An antibody Fv against an MmcQ/YjbR family DNA-binding protein

The starting design is an antibody Fv that sits on a mostly helical face of its target, an MmcQ/YjbR family DNA-binding protein. Every structure and binding effect described here is a computational prediction, not a measurement. Residues are numbered sequentially along each chain.

Target: MSYKWIDEYLLAKKGVEKDFKEEWKWHRYMISGKLFGAILNYKDERPMITLKCEPSFGTMLRENYEEIIEGYYMNKVHWNSVFLDGNVPEDVIKQMIDMSYNLIFDSLTKKVQKSILS

Starting design: VH: EVQLVESGGGLVKPGGSLRLSCAASGFTFSDRMMHWVRQTPEKRLEWVATILTNGRYIYFPDSVKGRFTISRDNAKNSLYLQMNSLRAEDTAVYYCARKFHEGRKGRYNALDVWGQGTTVTVSS VL: DIVMTQTPLSLSVTPGQPASISCKSSQRPKYVLFKGSLNWYLQKPGQSPQLLIYYVSKRFSGVPDRFSGSGSGTDFTLKISRVEAEDVGVYYCMQQEAVQLTFGGGTKVEIK

The light chain supplies much of the hydrophobic contact, with its CDR-L1 residues Tyr31 to Phe34 covering a patch that includes target Phe57, Met60, Leu61, Val92 and Met99. The heavy chain meets a more polar surface. Its CDR-H2 lies against target Ser56, Thr59 and Glu70, while in CDR-H3, heavy-chain Lys99 and Arg104 form salt bridges with target Glu63 and Glu66, respectively. Each step is compared with the best design so far, and only improvements are carried forward.

As a result of light-chain p.Phe34Tyr, predicted affinity falls. The phenylalanine rests against target Phe57 and Met60, and the tyrosine variant cannot be placed reliably. A hydroxyl may be costly to bury among these nonpolar side chains.

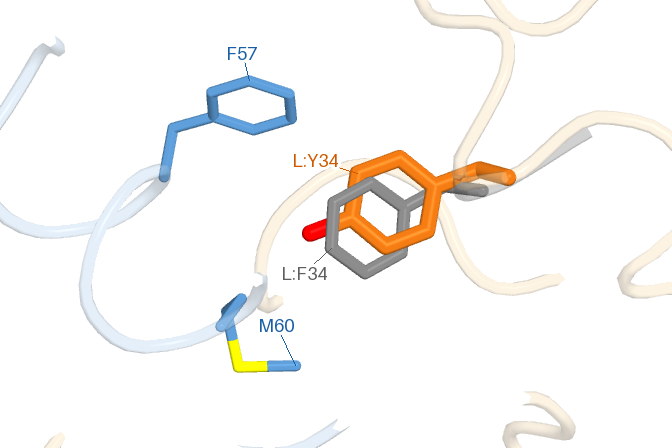
Light-chain p.Phe34Tyr, with the old side chain in gray, the new one in orange, and target Phe57 and Met60 in blue. Dashes in these pictures mark polar contacts in a single prediction; the discussion ignores those that don't recur across predictions.

With heavy-chain p.Arg56Asn, modelled binding is essentially unaffected. This CDR-H2 arginine only grazes target Glu70, and asparagine makes no lasting contact, so there seems to be little to lose here.

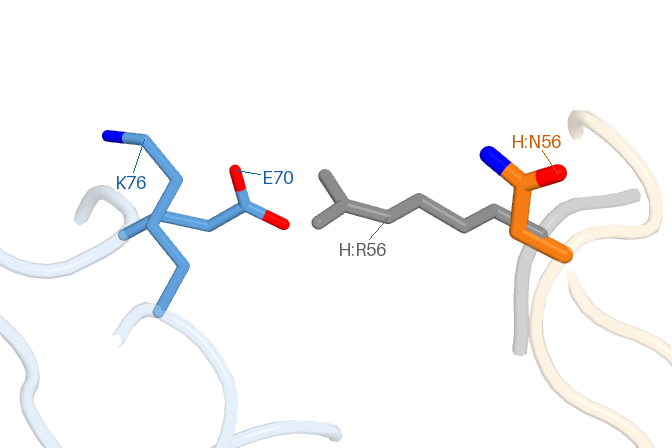
Heavy-chain p.Arg56Asn with target Glu70 and Lys76.

The expected effect of heavy-chain p.Met33Tyr on affinity is strongly detrimental. The CDR-H1 methionine fits against target Met60 and Glu63, whereas the variant has no dependable bound arrangement. A rigid, bulky ring probably cannot use the space that suits a flexible side chain.

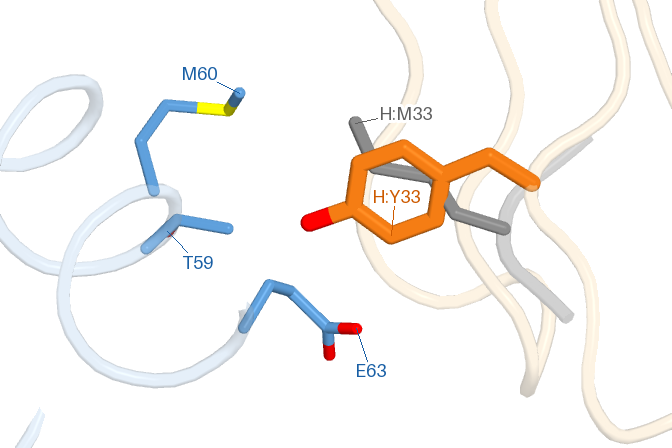
Heavy-chain p.Met33Tyr with target Thr59, Met60 and Glu63.

Grafting heavy-chain p.Lys99Phe onto the best design so far greatly loosens its predicted grip. Lysine lies along target Glu63 and pairs with its charge. How the variant sits is uncertain, but replacing a salt bridge with a nonpolar ring plausibly leaves that carboxylate poorly compensated.

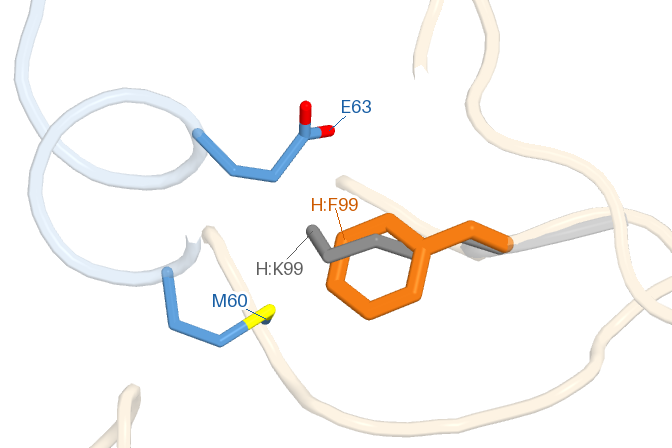
Heavy-chain p.Lys99Phe laid onto the earlier design's pose, with target Met60 and Glu63.

As a result of heavy-chain p.Leu52Ala, a great deal of predicted affinity is gained. Leucine in CDR-H2 presses against target Thr59, while alanine only brushes Thr59 and Glu63. The new contacts come from its neighbours: heavy-chain Thr53 hydrogen-bonds to target Glu63 through both backbone and side chain, and heavy-chain Tyr57 settles against target Arg62. The smaller residue seems to let the loop seat more closely. This swap is carried forward.

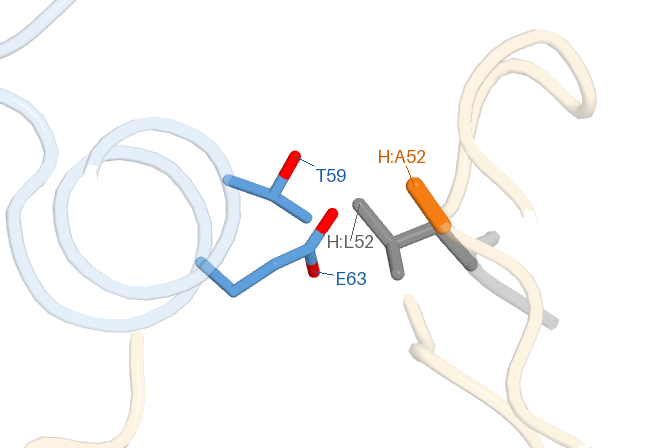
Heavy-chain p.Leu52Ala with target Thr59 and Glu63.

With light-chain p.Leu33Gln, computed binding stays about the same. Leucine touches target Phe57, Met60, Leu61, Asn64 and Tyr65. Glutamine keeps only Phe57 and Leu61, and the backbone hydrogen bond from light-chain Lys30 to target Gln95 also goes. The contacts do not explain why this costs so little. Leucine stays.

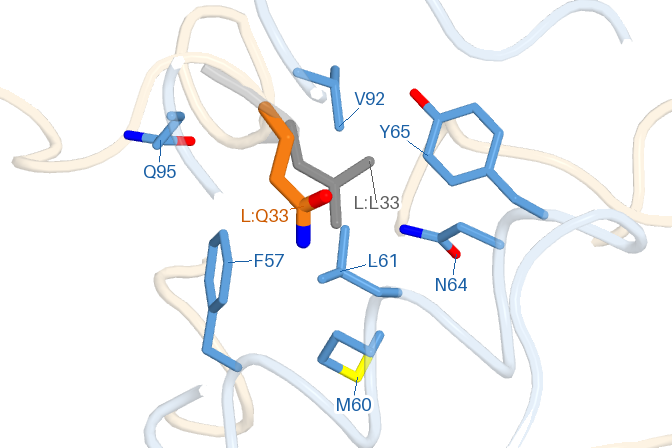
Light-chain p.Leu33Gln with target Phe57, Met60, Leu61, Asn64 and Tyr65.

The predicted effect of heavy-chain p.Asn109Phe on affinity is detrimental. This CDR-H3 swap trades a hydrogen bond to target Asn64 for packing against Met60 and Asn64. Meanwhile, heavy-chain Tyr57 loses its packing with target Glu70 and its hydrogen bond to the target Lys76 backbone, and heavy-chain Tyr59 loses its bond to the target Pro55 backbone. The ring may shift how the whole heavy chain sits.

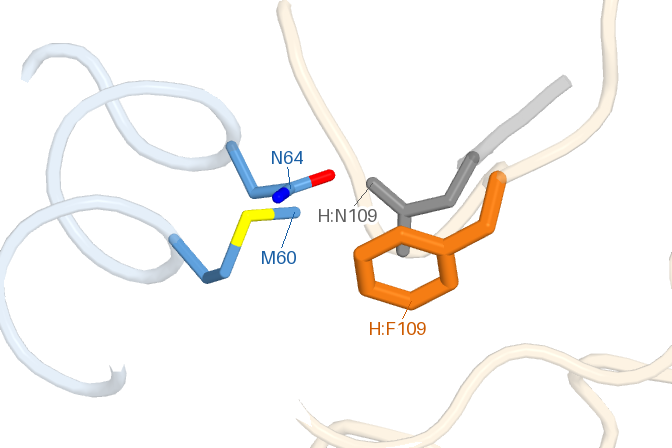
Heavy-chain p.Asn109Phe with target Met60 and Asn64.

Grafting heavy-chain p.Arg104Lys onto the best design so far leaves its modelled grip about unchanged. Lysine still lies against target Glu66 but lacks arginine's salt bridge, which suggests that this charge pair contributes little.

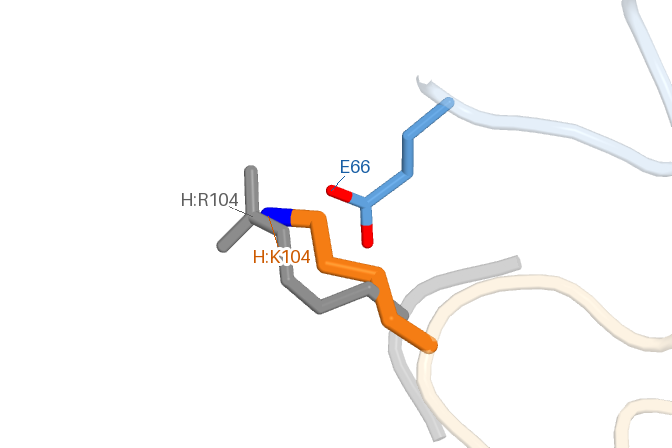
Heavy-chain p.Arg104Lys with target Glu66.

As a result of heavy-chain p.Tyr57Arg, predicted affinity drops sharply. Tyrosine rests against target Arg62 and Glu70 and hydrogen-bonds to Glu70 and the Lys76 backbone. The variant yields no trustworthy placement, so repulsion between the new arginine and target Arg62 is only a possible cause.

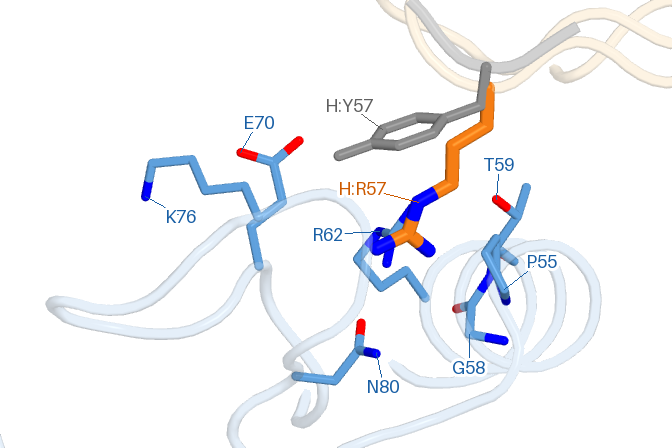
Heavy-chain p.Tyr57Arg laid onto the earlier design's pose, with target Thr59, Arg62, Glu70 and Lys76.

With heavy-chain p.Lys105Arg, expected binding hardly moves. The CDR-H3 lysine hydrogen-bonds to the backbone of target Arg62 and contacts Asn64 and Glu66. Arginine merely skims target Tyr65, and heavy-chain Arg104 stops packing against target Glu66. These losses leave the level outcome unexplained, and lysine stays.

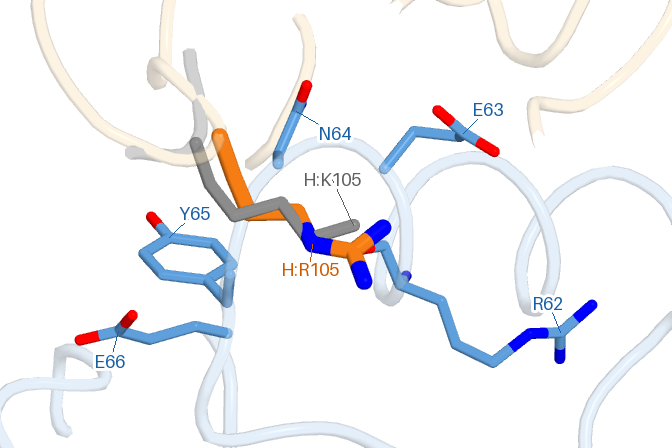
Heavy-chain p.Lys105Arg with target Arg62 through Glu66.

The computed effect of heavy-chain p.Tyr57Glu on affinity is beneficial. In place of tyrosine's contacts with target Arg62, Glu70 and Lys76, glutamate forms a salt bridge with Arg62 and both touches and hydrogen-bonds to target Thr59. This apparently outweighs the like charge of target Glu70 nearby. Together with the arginine result, it suggests that target Arg62 sets the charge preference here. The swap is carried forward.

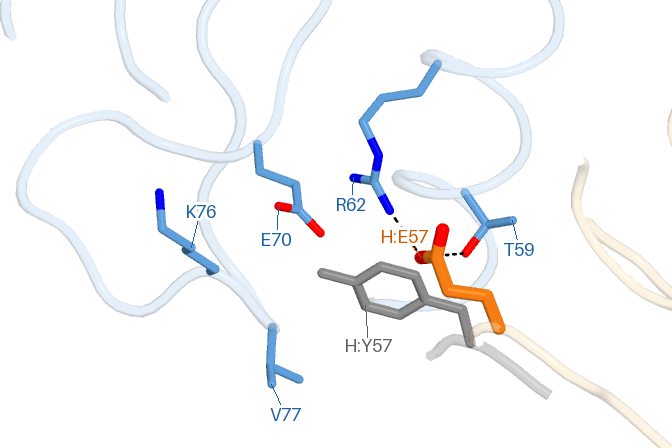
Heavy-chain p.Tyr57Glu with target Thr59, Arg62, Glu70 and Lys76.

Grafting heavy-chain p.Gly106Arg onto the best design so far improves its predicted grip. Glycine in CDR-H3 scarcely reaches target Asn64, whereas arginine lies against Asn64 and Glu66 and hydrogen-bonds to the backbone of target Arg62 and Tyr65. Its long reach and hydrogen-bond donors probably suit these carbonyls near the helix end. Heavy-chain Lys105 gives up its contacts with target Arg62 and Glu66, while heavy-chain Lys99 gains packing against target Glu63. This swap is also kept.

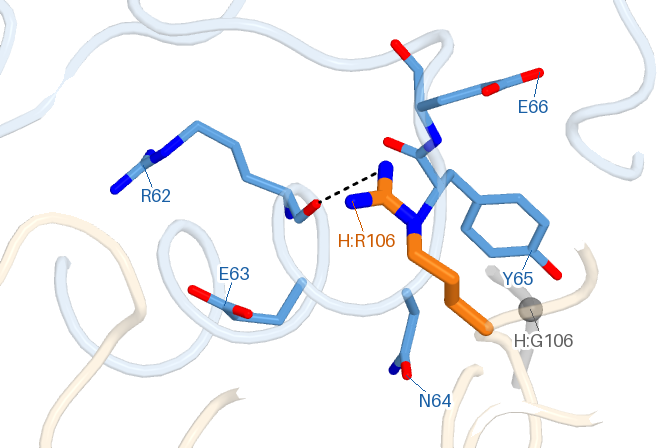
Heavy-chain p.Gly106Arg, with the old binder laid onto the new pose beside target Arg62 through Glu66.

As a result of heavy-chain p.Lys99Ser, modelled affinity declines. Lysine now rests on target Glu63 and hydrogen-bonds to Asn64, while serine holds no stable contact. Since phenylalanine also fares poorly, the position seems to need both length and a charged or polar tip.

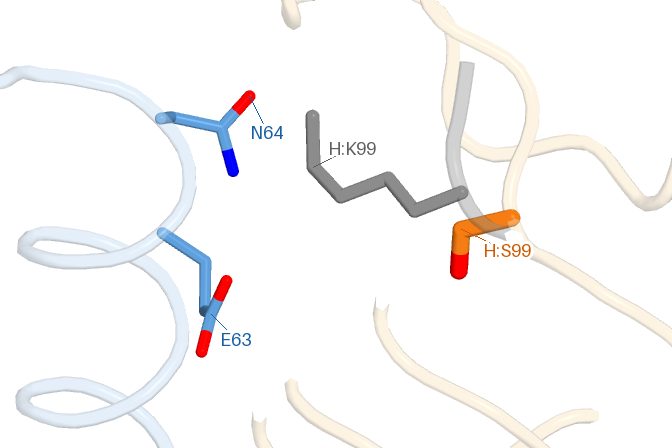
Heavy-chain p.Lys99Ser with target Glu63 and Asn64.

With heavy-chain p.Asn109Phe applied to the updated design, predicted binding suffers. Asparagine now only grazes target Met60 and Asn64, and phenylalanine packs against Asn64. However, heavy-chain Lys99 loses its packing with target Glu63, light-chain Tyr31 its hydrogen bond to target Glu54, and light-chain Val99 its packing with target Ser56. Again, bulk here appears to disturb contacts elsewhere.

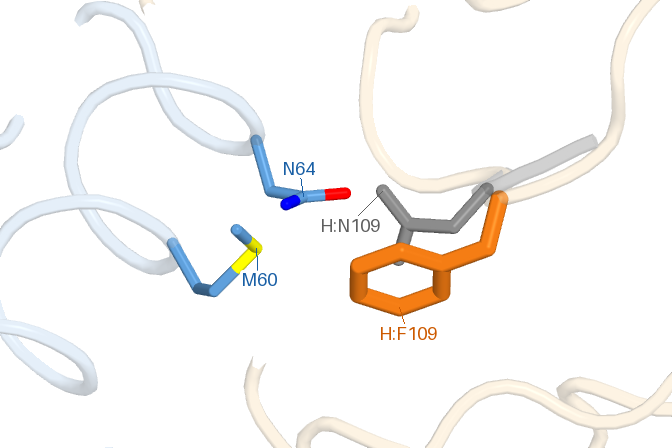
Heavy-chain p.Asn109Phe with target Met60 and Asn64.

From heavy-chain p.Arg104Lys on the updated design, no appreciable effect on affinity is expected. Arginine's salt bridge with target Glu66 disappears and lysine finds no steady partner, again suggesting a dispensable pairing. Arginine stays.

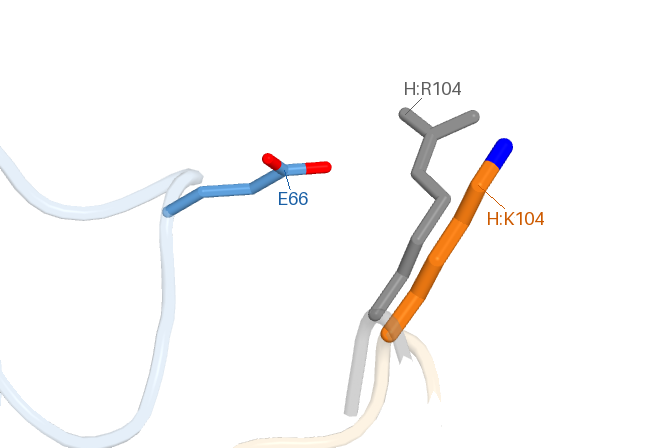
Heavy-chain p.Arg104Lys with target Glu66.

The best design overall carries heavy-chain p.Leu52Ala/p.Tyr57Glu/p.Gly106Arg. It ranks far above the start in predicted binding, and its interface is modelled with confidence.

Final design: VH: EVQLVESGGGLVKPGGSLRLSCAASGFTFSDRMMHWVRQTPEKRLEWVATIATNGREIYFPDSVKGRFTISRDNAKNSLYLQMNSLRAEDTAVYYCARKFHEGRKRRYNALDVWGQGTTVTVSS VL: DIVMTQTPLSLSVTPGQPASISCKSSQRPKYVLFKGSLNWYLQKPGQSPQLLIYYVSKRFSGVPDRFSGSGSGTDFTLKISRVEAEDVGVYYCMQQEAVQLTFGGGTKVEIK

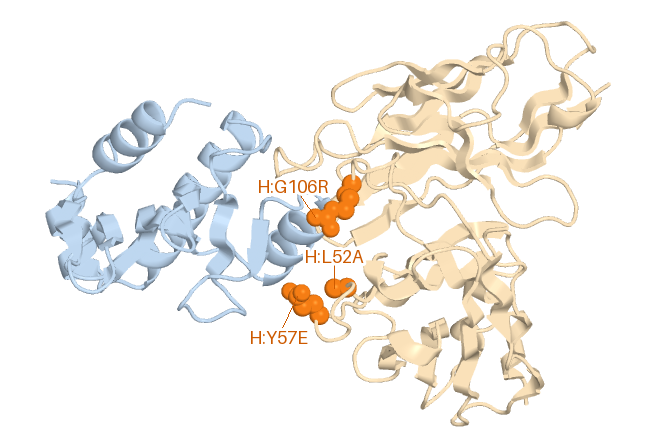
The whole final complex, with the target in pale blue, the binder in pale orange and the side chains that differ from the start as orange spheres.

The predictions favor a binder that covers the hydrophobic patch around target Phe57 and Met60 and makes well-placed polar contacts from target Thr59 to Glu66. On the heavy chain, that means a small residue at 52 with Thr53 reaching target Glu63, an acid at 57 facing target Arg62, and arginine at 106 bonding to the target backbone. They also favor keeping flexible heavy-chain Met33, long and basic heavy-chain Lys99, and nonpolar light-chain Phe34. Heavy-chain positions 56, 104 and 105 and light-chain position 33 tolerate the swaps tried, without gain. The predictions disfavor aromatic bulk at heavy-chain 33, 99 and 109, a short side chain at heavy-chain 99, a positive charge at heavy-chain 57, and an added hydroxyl at light-chain 34.